Interviewer: The target is a SnoaL-like protein from Edaphobacter: MLTNLLIIPTVKAAVEALQNVDRDAWNRLFTPKAVLYDDGSPRDLKRFTQESFGRERFICIDRVANNGFYIEGDFRSDESGTFRAYFNFELNDSGRIVRLDIGKVEDVA

The starting nanobody, numbered sequentially along its chain, is: QVQLVESGGGLVQAGGSLRLSCAASGRLVGNYAFGWFRQAPGKERESVAAISRSGGSTHYADSVKGRFTISRDNSKNTVYLQMNSLKPEDTAVYYCAAGFTRKALLRGGAGYWGQGTQVTVSS

Predicted complex (target, then binder):
């Protein structure tokens, strides 16, 4: 299963929502003022969801770090092909996402 | 998460050398790219150098290329900036920063910053 290494419930739910193209499930996981950074640049989270769901997905997730909040794997974009991507989740005390950092992993062999 | 402490700053004559150190602590230090930034009085903070998670990729500002070298020793959780052929315009507070990739760090996506160390280059 794609999400076998994911031990943080919110992180697992977020990946499942992305993979199943479930925008409503995804949106419920974020706080209203949550922020997204893409390769270190601010990006509108609502536009990311609108543009990426159904068009981008993980092929595998094979590295987890940061106590479960950082994930890394092969990612496929209909526009950009396959590349190695990271997602890092910052949660508040109630388990909702306040900040998501995404981007391409450097130093891929 | 990650805590960063810079050291090695000081006063040096033009043409001299200094080596800055950034001691990084935290469980996941090897998961981060690191960079050095500087801010002179009255100026905006600027990138100086950055190094990827593995150390395999580096970046330098044009003003320091050939004079400064960034490196990392993951066994010691330390990032270095070797500064040679120092000029008065290198005078600044130097900051260590951490981010998820070198590219993200250079775009202002650093998640963690040190408190800075002063470098002063006299003529």
């Amino acid at each position: 299963m794609l999400t076998n290494l994911l031990i943080i419930p919110t992180v697992k739910a977020a990946v499942e929502a992305l993979q199943n193209v479930d925008r409503d499930a995804w949106n419920r996981l974020f706080t209203p003022k949550a922020v997204l950074y893409d390769d270190g640049s601010p990006r509108d989270l609502k536009r990311f969801t609108q543009e990426s769901f159904g068009r981008e997905r993980f092929i595998c997730i094979d590295r987890v770090a940061n106590n479960g909040f950082y994930i890394e794997g092969d990612f496929r974009s209909d526009e950009s092909g396959t590349f190695r991507a990271y997602f890092n989740f910052e949660l508040n005390d109630s388990g909702r996402i306040v900040r998501l950092d995404i981007g391409k992993v450097e130093d891929v062999a | 998460q990650v805590q960063l402490v810079e050291s090695g700053g000081g006063l040096v004559q033009a043409g001299g050398s200094l080596r800055l150190s950034c001691a990084a602590s935290g469980r996941l230090v090897g998961n981060y790219a690191f960079g050095w930034f500087r801010q002179a009085p009255g100026k905006e903070r600027e990138s100086v150098a950055a190094i990827s998670r593995s150390g395999g990729s580096t970046h330098y500002a044009d003003s320091v290329k050939g004079r400064f070298t960034i490196s990392r020793d993951n066994s010691k959780n330390t990032v270095y900036l070797q500064m040679n052929s120092l000029k008065p315009e290198d005078t600044a507070v130097y900051y260590c920063a951490a981010g998820f990739t070198r590219k993200a760090l250079l775009r202002g996506g650093a998640g963690y910053w040190g408190q800075g160390t002063q470098v002063t280059v006299s003529s």

Designer: Every structure and binding outcome here is predicted by a model, not measured.

Interviewer: What does G30S do in the nanobody's CDR1?

Designer: Computed binding is essentially unchanged. Neither glycine nor serine keeps a steady contact with the target, so the starting design remains our template, the best so far.

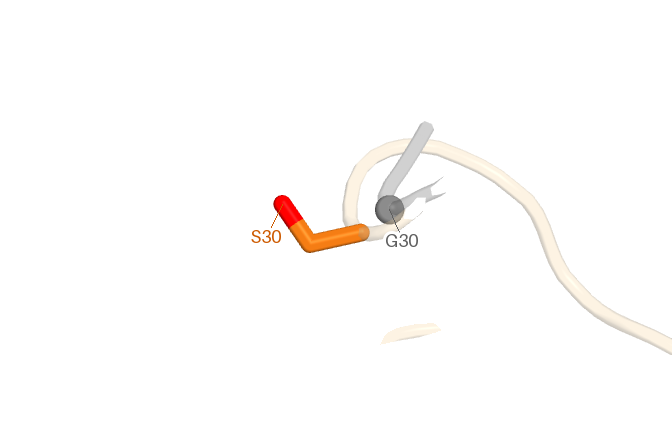
G30S, with no target residue close enough to draw; close-ups show old side chains in gray, new ones in orange and target residues in blue. Throughout, dashed lines are the polar contacts of just the one model drawn; the discussion ignores those that don't recur across predictions.

Interviewer: And N31D in CDR1 with R107T in CDR3?

Designer: That mutant is a poorer predicted binder. In the template, N31 hydrogen-bonds to the target's R63, and R107 to the backbone of the target's D39. The mutant cannot be placed reliably, and neither swap can be singled out.

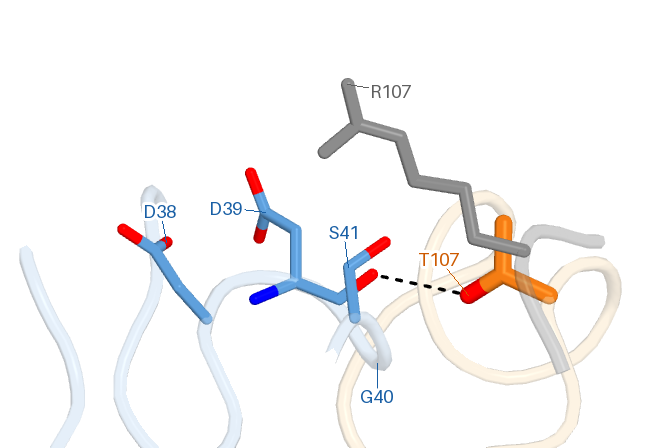
R107T beside target residues D38, D39, G40 and S41.

Interviewer: What about R102S alone, in CDR3?

Designer: Computed binding goes down. R102 makes a salt bridge and a backbone hydrogen bond with the target's E106. Serine cannot supply that charge pairing, which may matter here, though its pose is uncertain.

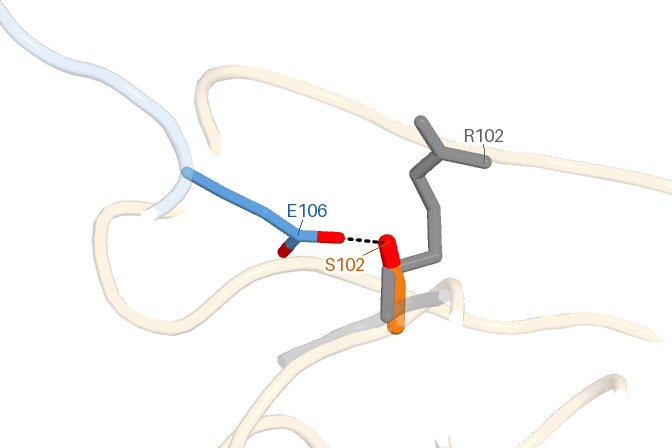
R102S beside the target's E106.

Interviewer: How does F100D fare, also in CDR3?

Designer: It is far inferior by the score. F100 rests against the target's strand residues Y70, Y86, N88 and D101. The mutant has no dependable pose, but aspartate presumably forfeits the ring's packing and brings negative charge near D101.

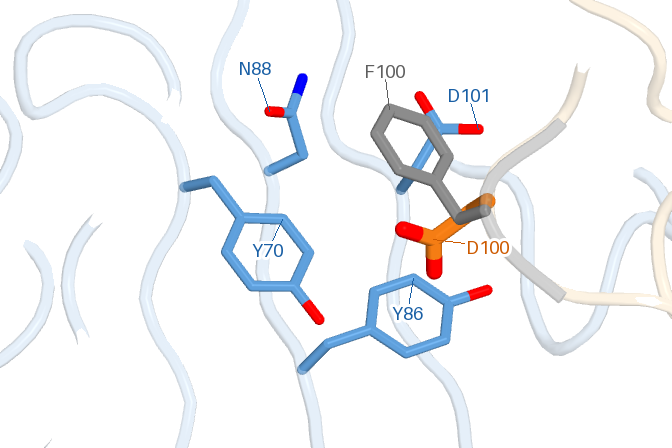
F100D, laid onto the template's pose, with target residues Y70, Y86, N88 and D101.

Interviewer: Suppose we combine S52H in CDR2 with R107N.

Designer: Computed binding holds about level, so the template stays. Histidine trades serine's hydrogen bond to the target's D107 for contacts with E106 and V108, and the binder's S54 loses a bond to D107. Asparagine preserves arginine's contacts with the target's D39 backbone and G40.

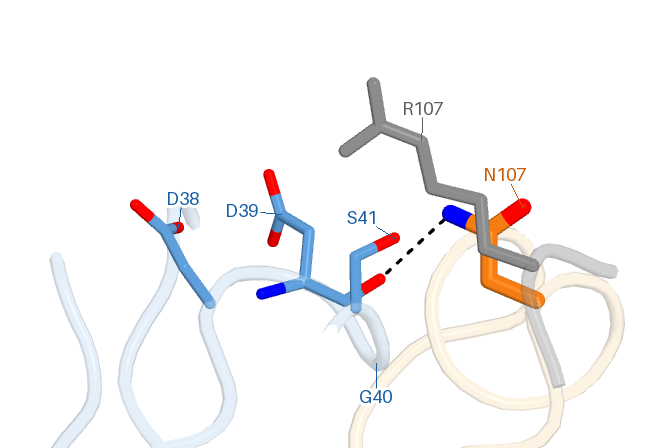
R107N near target residues D38 to S41.

Interviewer: What happens with G56I in CDR2 and F100Y?

Designer: Computed binding falls. G56 only grazes the target's D107, while tyrosine adds a hydroxyl to a ring already surrounded by target residues. Either could cause crowding, but the pose is too uncertain to tell.

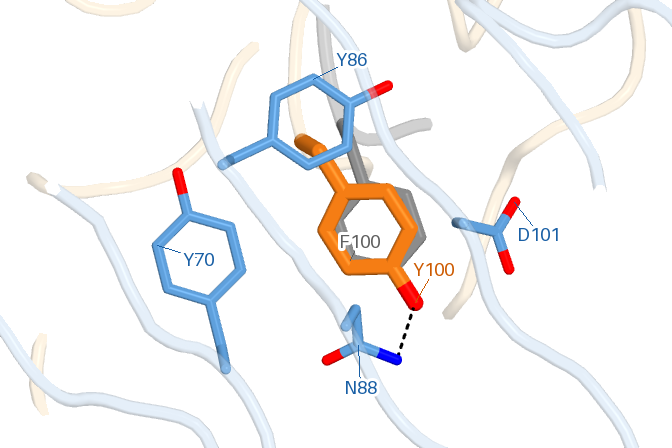
F100Y among the target's Y70, Y86, N88 and D101.

Interviewer: And L28S in CDR1 together with R102H?

Designer: This is a much poorer predicted binder, with no trustworthy pose. The swaps remove the leucine lying against the target's A65 and N66, and the arginine paired with E106. Since R102S also hurt, I suspect position 102, without proof.

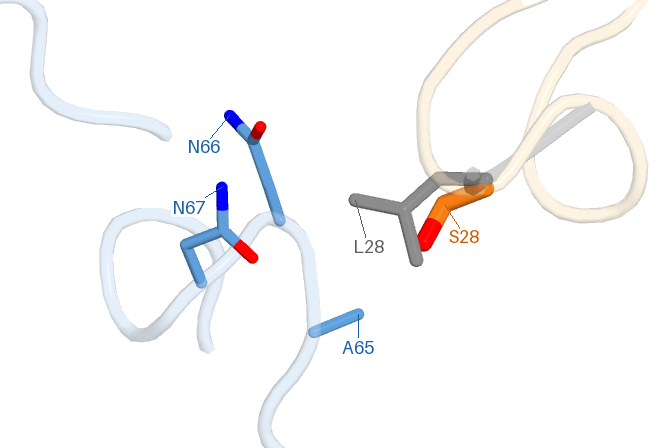
L28S, laid onto the template's pose, near the target's A65, N66 and N67.

Interviewer: What of R27Y and N31I, both in CDR1?

Designer: The mutant is superior by the score and becomes the template. Tyrosine leans on the target's N67, where arginine made a hydrogen bond. Position 31 leaves the target's R63 for A65 and Y70, plausibly better company for a nonpolar side chain. The binder's G109 also gains a backbone bond to the target's R99. The swaps share the credit.

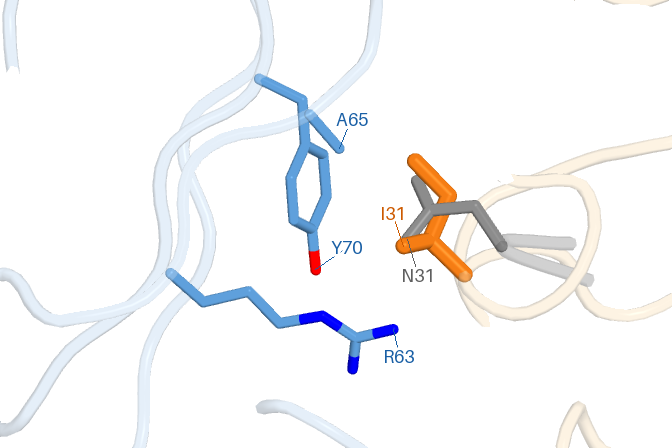
N31I with target residues R63, A65 and Y70.

Interviewer: Then Y27G with R102G?

Designer: Computed binding goes up, and both swaps enter the template. Position 27 loses its contact, and position 102 gives up the target's E106, only brushing V108 and A109. The binder's T101 and K103 also lose contacts with E106, while S52 nestles against the target's D107, V108 and A109. Perhaps glycine lets that tail settle against CDR2 in a way serine or histidine cannot, though its effect isn't isolated.

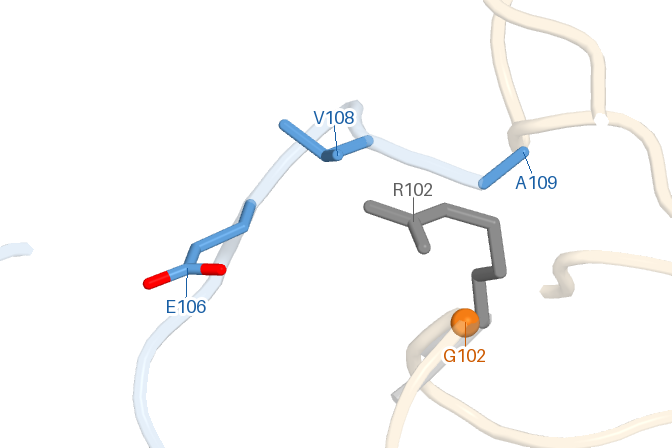
R102G beside the target's E106, V108 and A109.

Interviewer: How about F100Y with its CDR3 neighbor T101I?

Designer: Computed binding drops sharply, and the pose becomes unreliable. Isoleucine cannot make T101's side-chain hydrogen bond to the target's D39, and tyrosine again alters the ring beside Y70 and Y86. Either could be responsible.

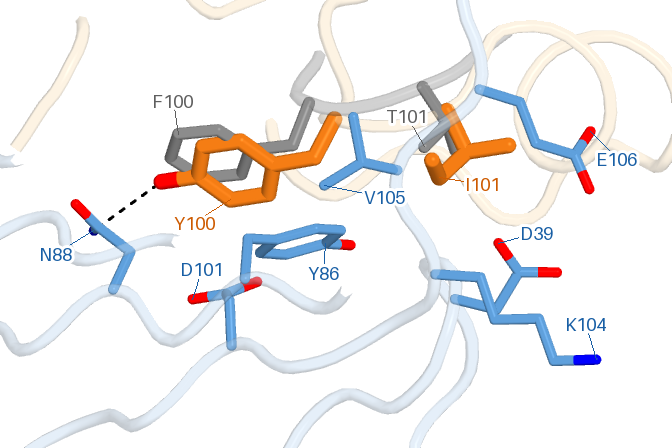
F100Y and T101I, with target residues including D39, Y86, N88 and D101.

Interviewer: What does G30S do on this template?

Designer: It is level by the score and isn't kept. Serine now hydrogen-bonds to the target's R63, which glycine hardly reaches, but the binder's R107 loses its salt bridge to D39. The changes may cancel.

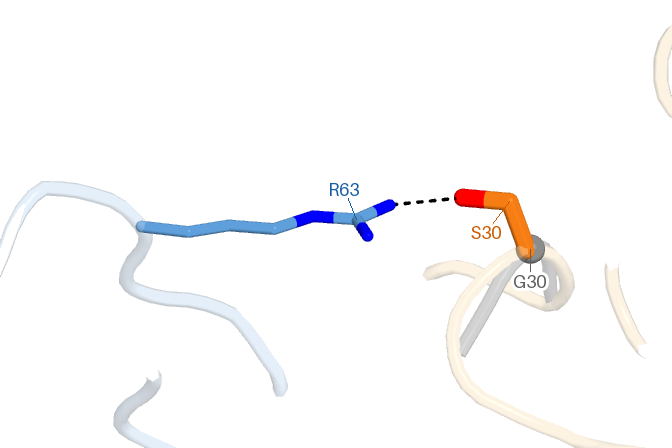
G30S beside the target's R63.

Interviewer: And S57H in CDR2 with G102Y?

Designer: That makes a far poorer predicted binder. S57 touches the target's V108 and bonds to A109's backbone, whereas histidine bonds to D107. Tyrosine returns position 102 to the target's E106, and the binder's S52 loses its packing against the tail. The added bulk seems to undo the arrangement that came with glycine.

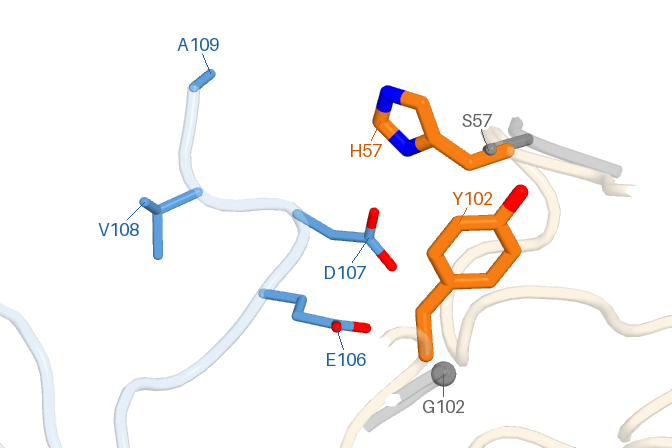
S57H and G102Y along target residues E106 to A109.

Interviewer: What about S57G with A110L in CDR3?

Designer: Computed binding hardly moves, so the template stands. Glycine gives up serine's hold on the target's tail. Leucine only skims the target's R99, whereas alanine bonds to it through the backbone and touches Y37 and G40. The contacts don't explain why these losses cost so little.

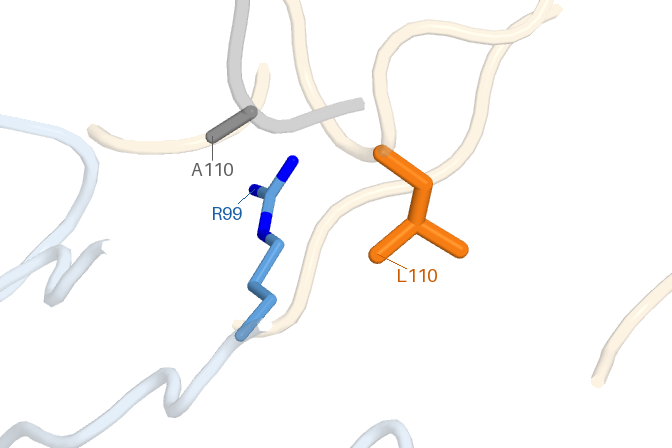
A110L near the target's R99, with the old binder laid onto the new pose.

Interviewer: Take R53L in CDR2 with R107F.

Designer: The mutant is far inferior by the score and has no credible pose. R53 forms a salt bridge with the target's E72, despite the like charge of R63 nearby. R107 pairs with the target's D39 and hydrogen-bonds to S41. Nonpolar replacements can do neither job, which probably explains the fall.

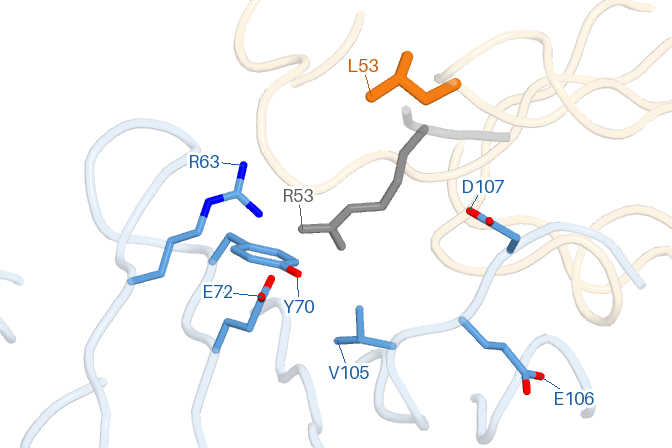
R53L amid target residues including R63, Y70, E72 and D107.

Interviewer: And L28S by itself?

Designer: It is a better predicted binder and becomes the template. Leucine's contact with the target's A65 gives way to a hydrogen bond with the backbone of N66, so a small polar group seems to suit this loop. That adds suspicion to R102H in the earlier pair, although the template differed then.

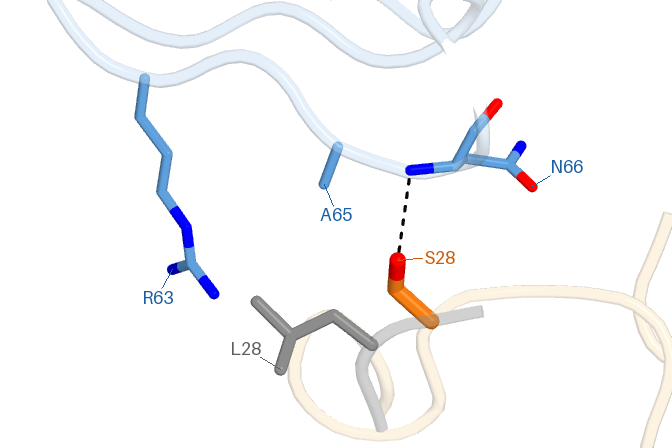
L28S near the target's R63, A65 and N66.

Interviewer: What comes of S52R with G111F in CDR3?

Designer: Computed binding goes down steeply. Arginine makes a salt bridge with the target's D107 but loses serine's contact with V108. Phenylalanine spreads over the target's E90, R99 and D101, where glycine scarcely meets R99. Meanwhile S28 and the framework's Q1 lose their bonds to the target's N66, suggesting that bulk shifts the binder.

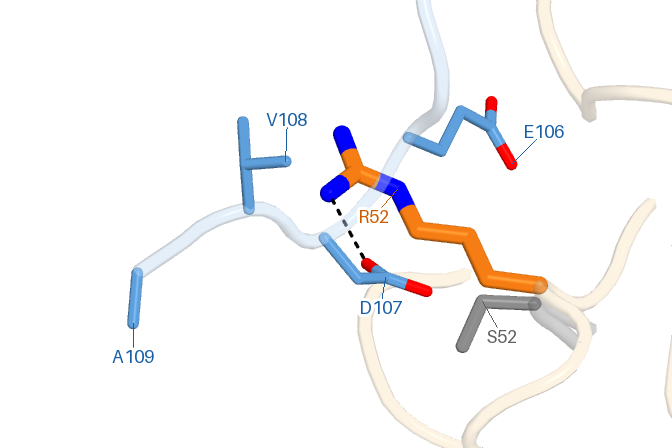
S52R beside target residues E106 to A109.

Interviewer: And I31L with G109F in CDR3?

Designer: By the score, it is much inferior. Leucine keeps the target's Y70 and adds A65 and N66. Phenylalanine reaches the target's P42, where glycine only brushes Y37. But the binder's T101 loses its hydrogen bond to the target's D39, and R107 its salt bridge, which may outweigh the extra packing.

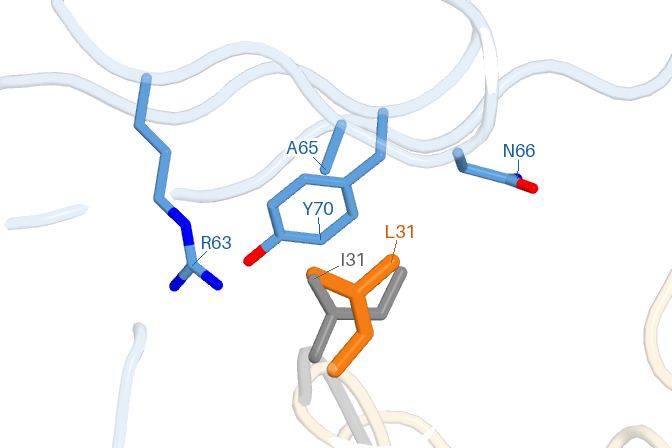
I31L with the target's R63, A65, N66 and Y70.

Interviewer: How do R53Y and T101M fare?

Designer: Computed binding falls a long way. Tyrosine loses arginine's links to the target's E72, Y70 and D107, and just grazes V105. Methionine trades the D39 hydrogen bond for contact with Y86, V105 and E106. The binder's Q1 and S28 also lose their bonds to N66. Packing appears a poor substitute for these polar contacts.

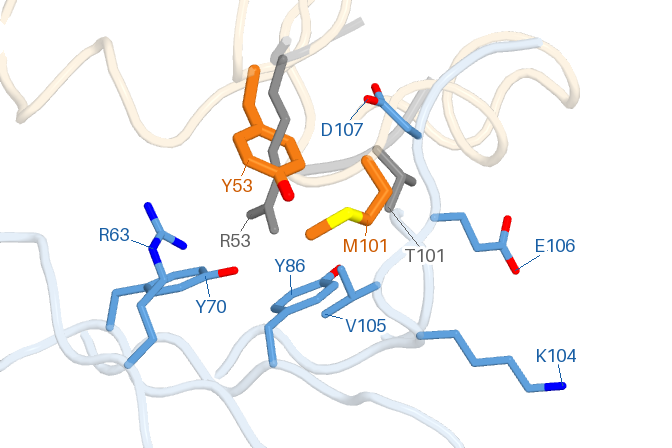
R53Y and T101M, with target residues including Y70, Y86, V105 and E106.

Interviewer: What about S52N alone?

Designer: It is a poorer predicted binder. Asparagine keeps serine's contacts and adds the target's A109 and a bond to D107's backbone. However, the binder's S54 loses its backbone bond to D107, and S57 loses V108. The larger side chain may gain at its neighbors' expense.

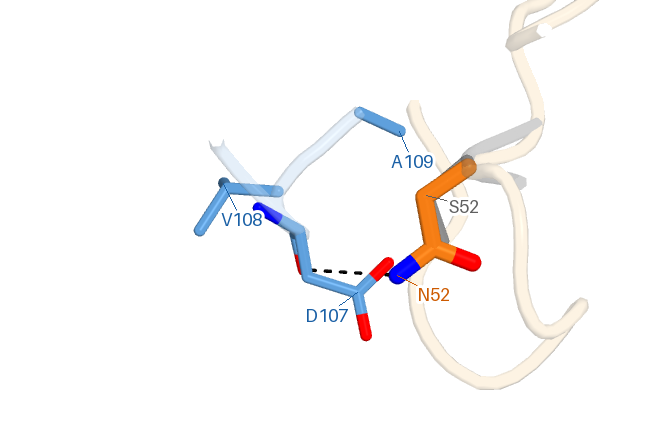
S52N beside the target's D107, V108 and A109.

Interviewer: Which design comes out best overall?

Designer: The template carrying R27G, L28S, N31I and R102G. It is far superior to the start by the score, with a confidently predicted interface: QVQLVESGGGLVQAGGSLRLSCAASGGSVGIYAFGWFRQAPGKERESVAAISRSGGSTHYADSVKGRFTISRDNSKNTVYLQMNSLKPEDTAVYYCAAGFTGKALLRGGAGYWGQGTQVTVSS

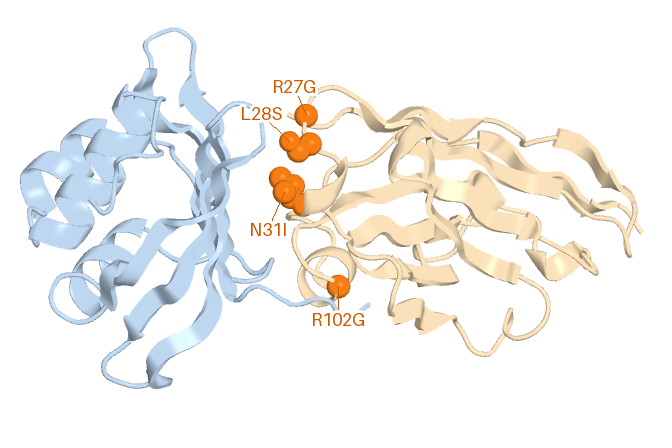
The final complex, with the target pale blue, the binder pale orange and side chains that differ from the start as orange spheres.

Interviewer: So what does this target want from a binder?

Designer: The predictions favor phenylalanine at binder position 100, against the target's Y70, Y86, N88 and D101, with nonpolar I31 also touching Y70. They favor polar partners for the acidic residues: R53 for the target's E72, and T101 and R107 for D39, though asparagine at 107 was tolerated in one early pair. Small residues suit the target's tail, D107 to A109, which is held by the binder's S52, S54, S57 and G102. Serine at 28 supplies a hydrogen bond to the target's N66 backbone.

They disfavor replacing F100, especially with aspartate. Judging from paired swaps, they also disfavor nonpolar residues at binder positions 53, 101 and 107, and large rings in place of glycines 102, 109 and 111. Enlarging S52 never helps, and new contacts often fail to raise computed binding when existing hydrogen bonds are lost.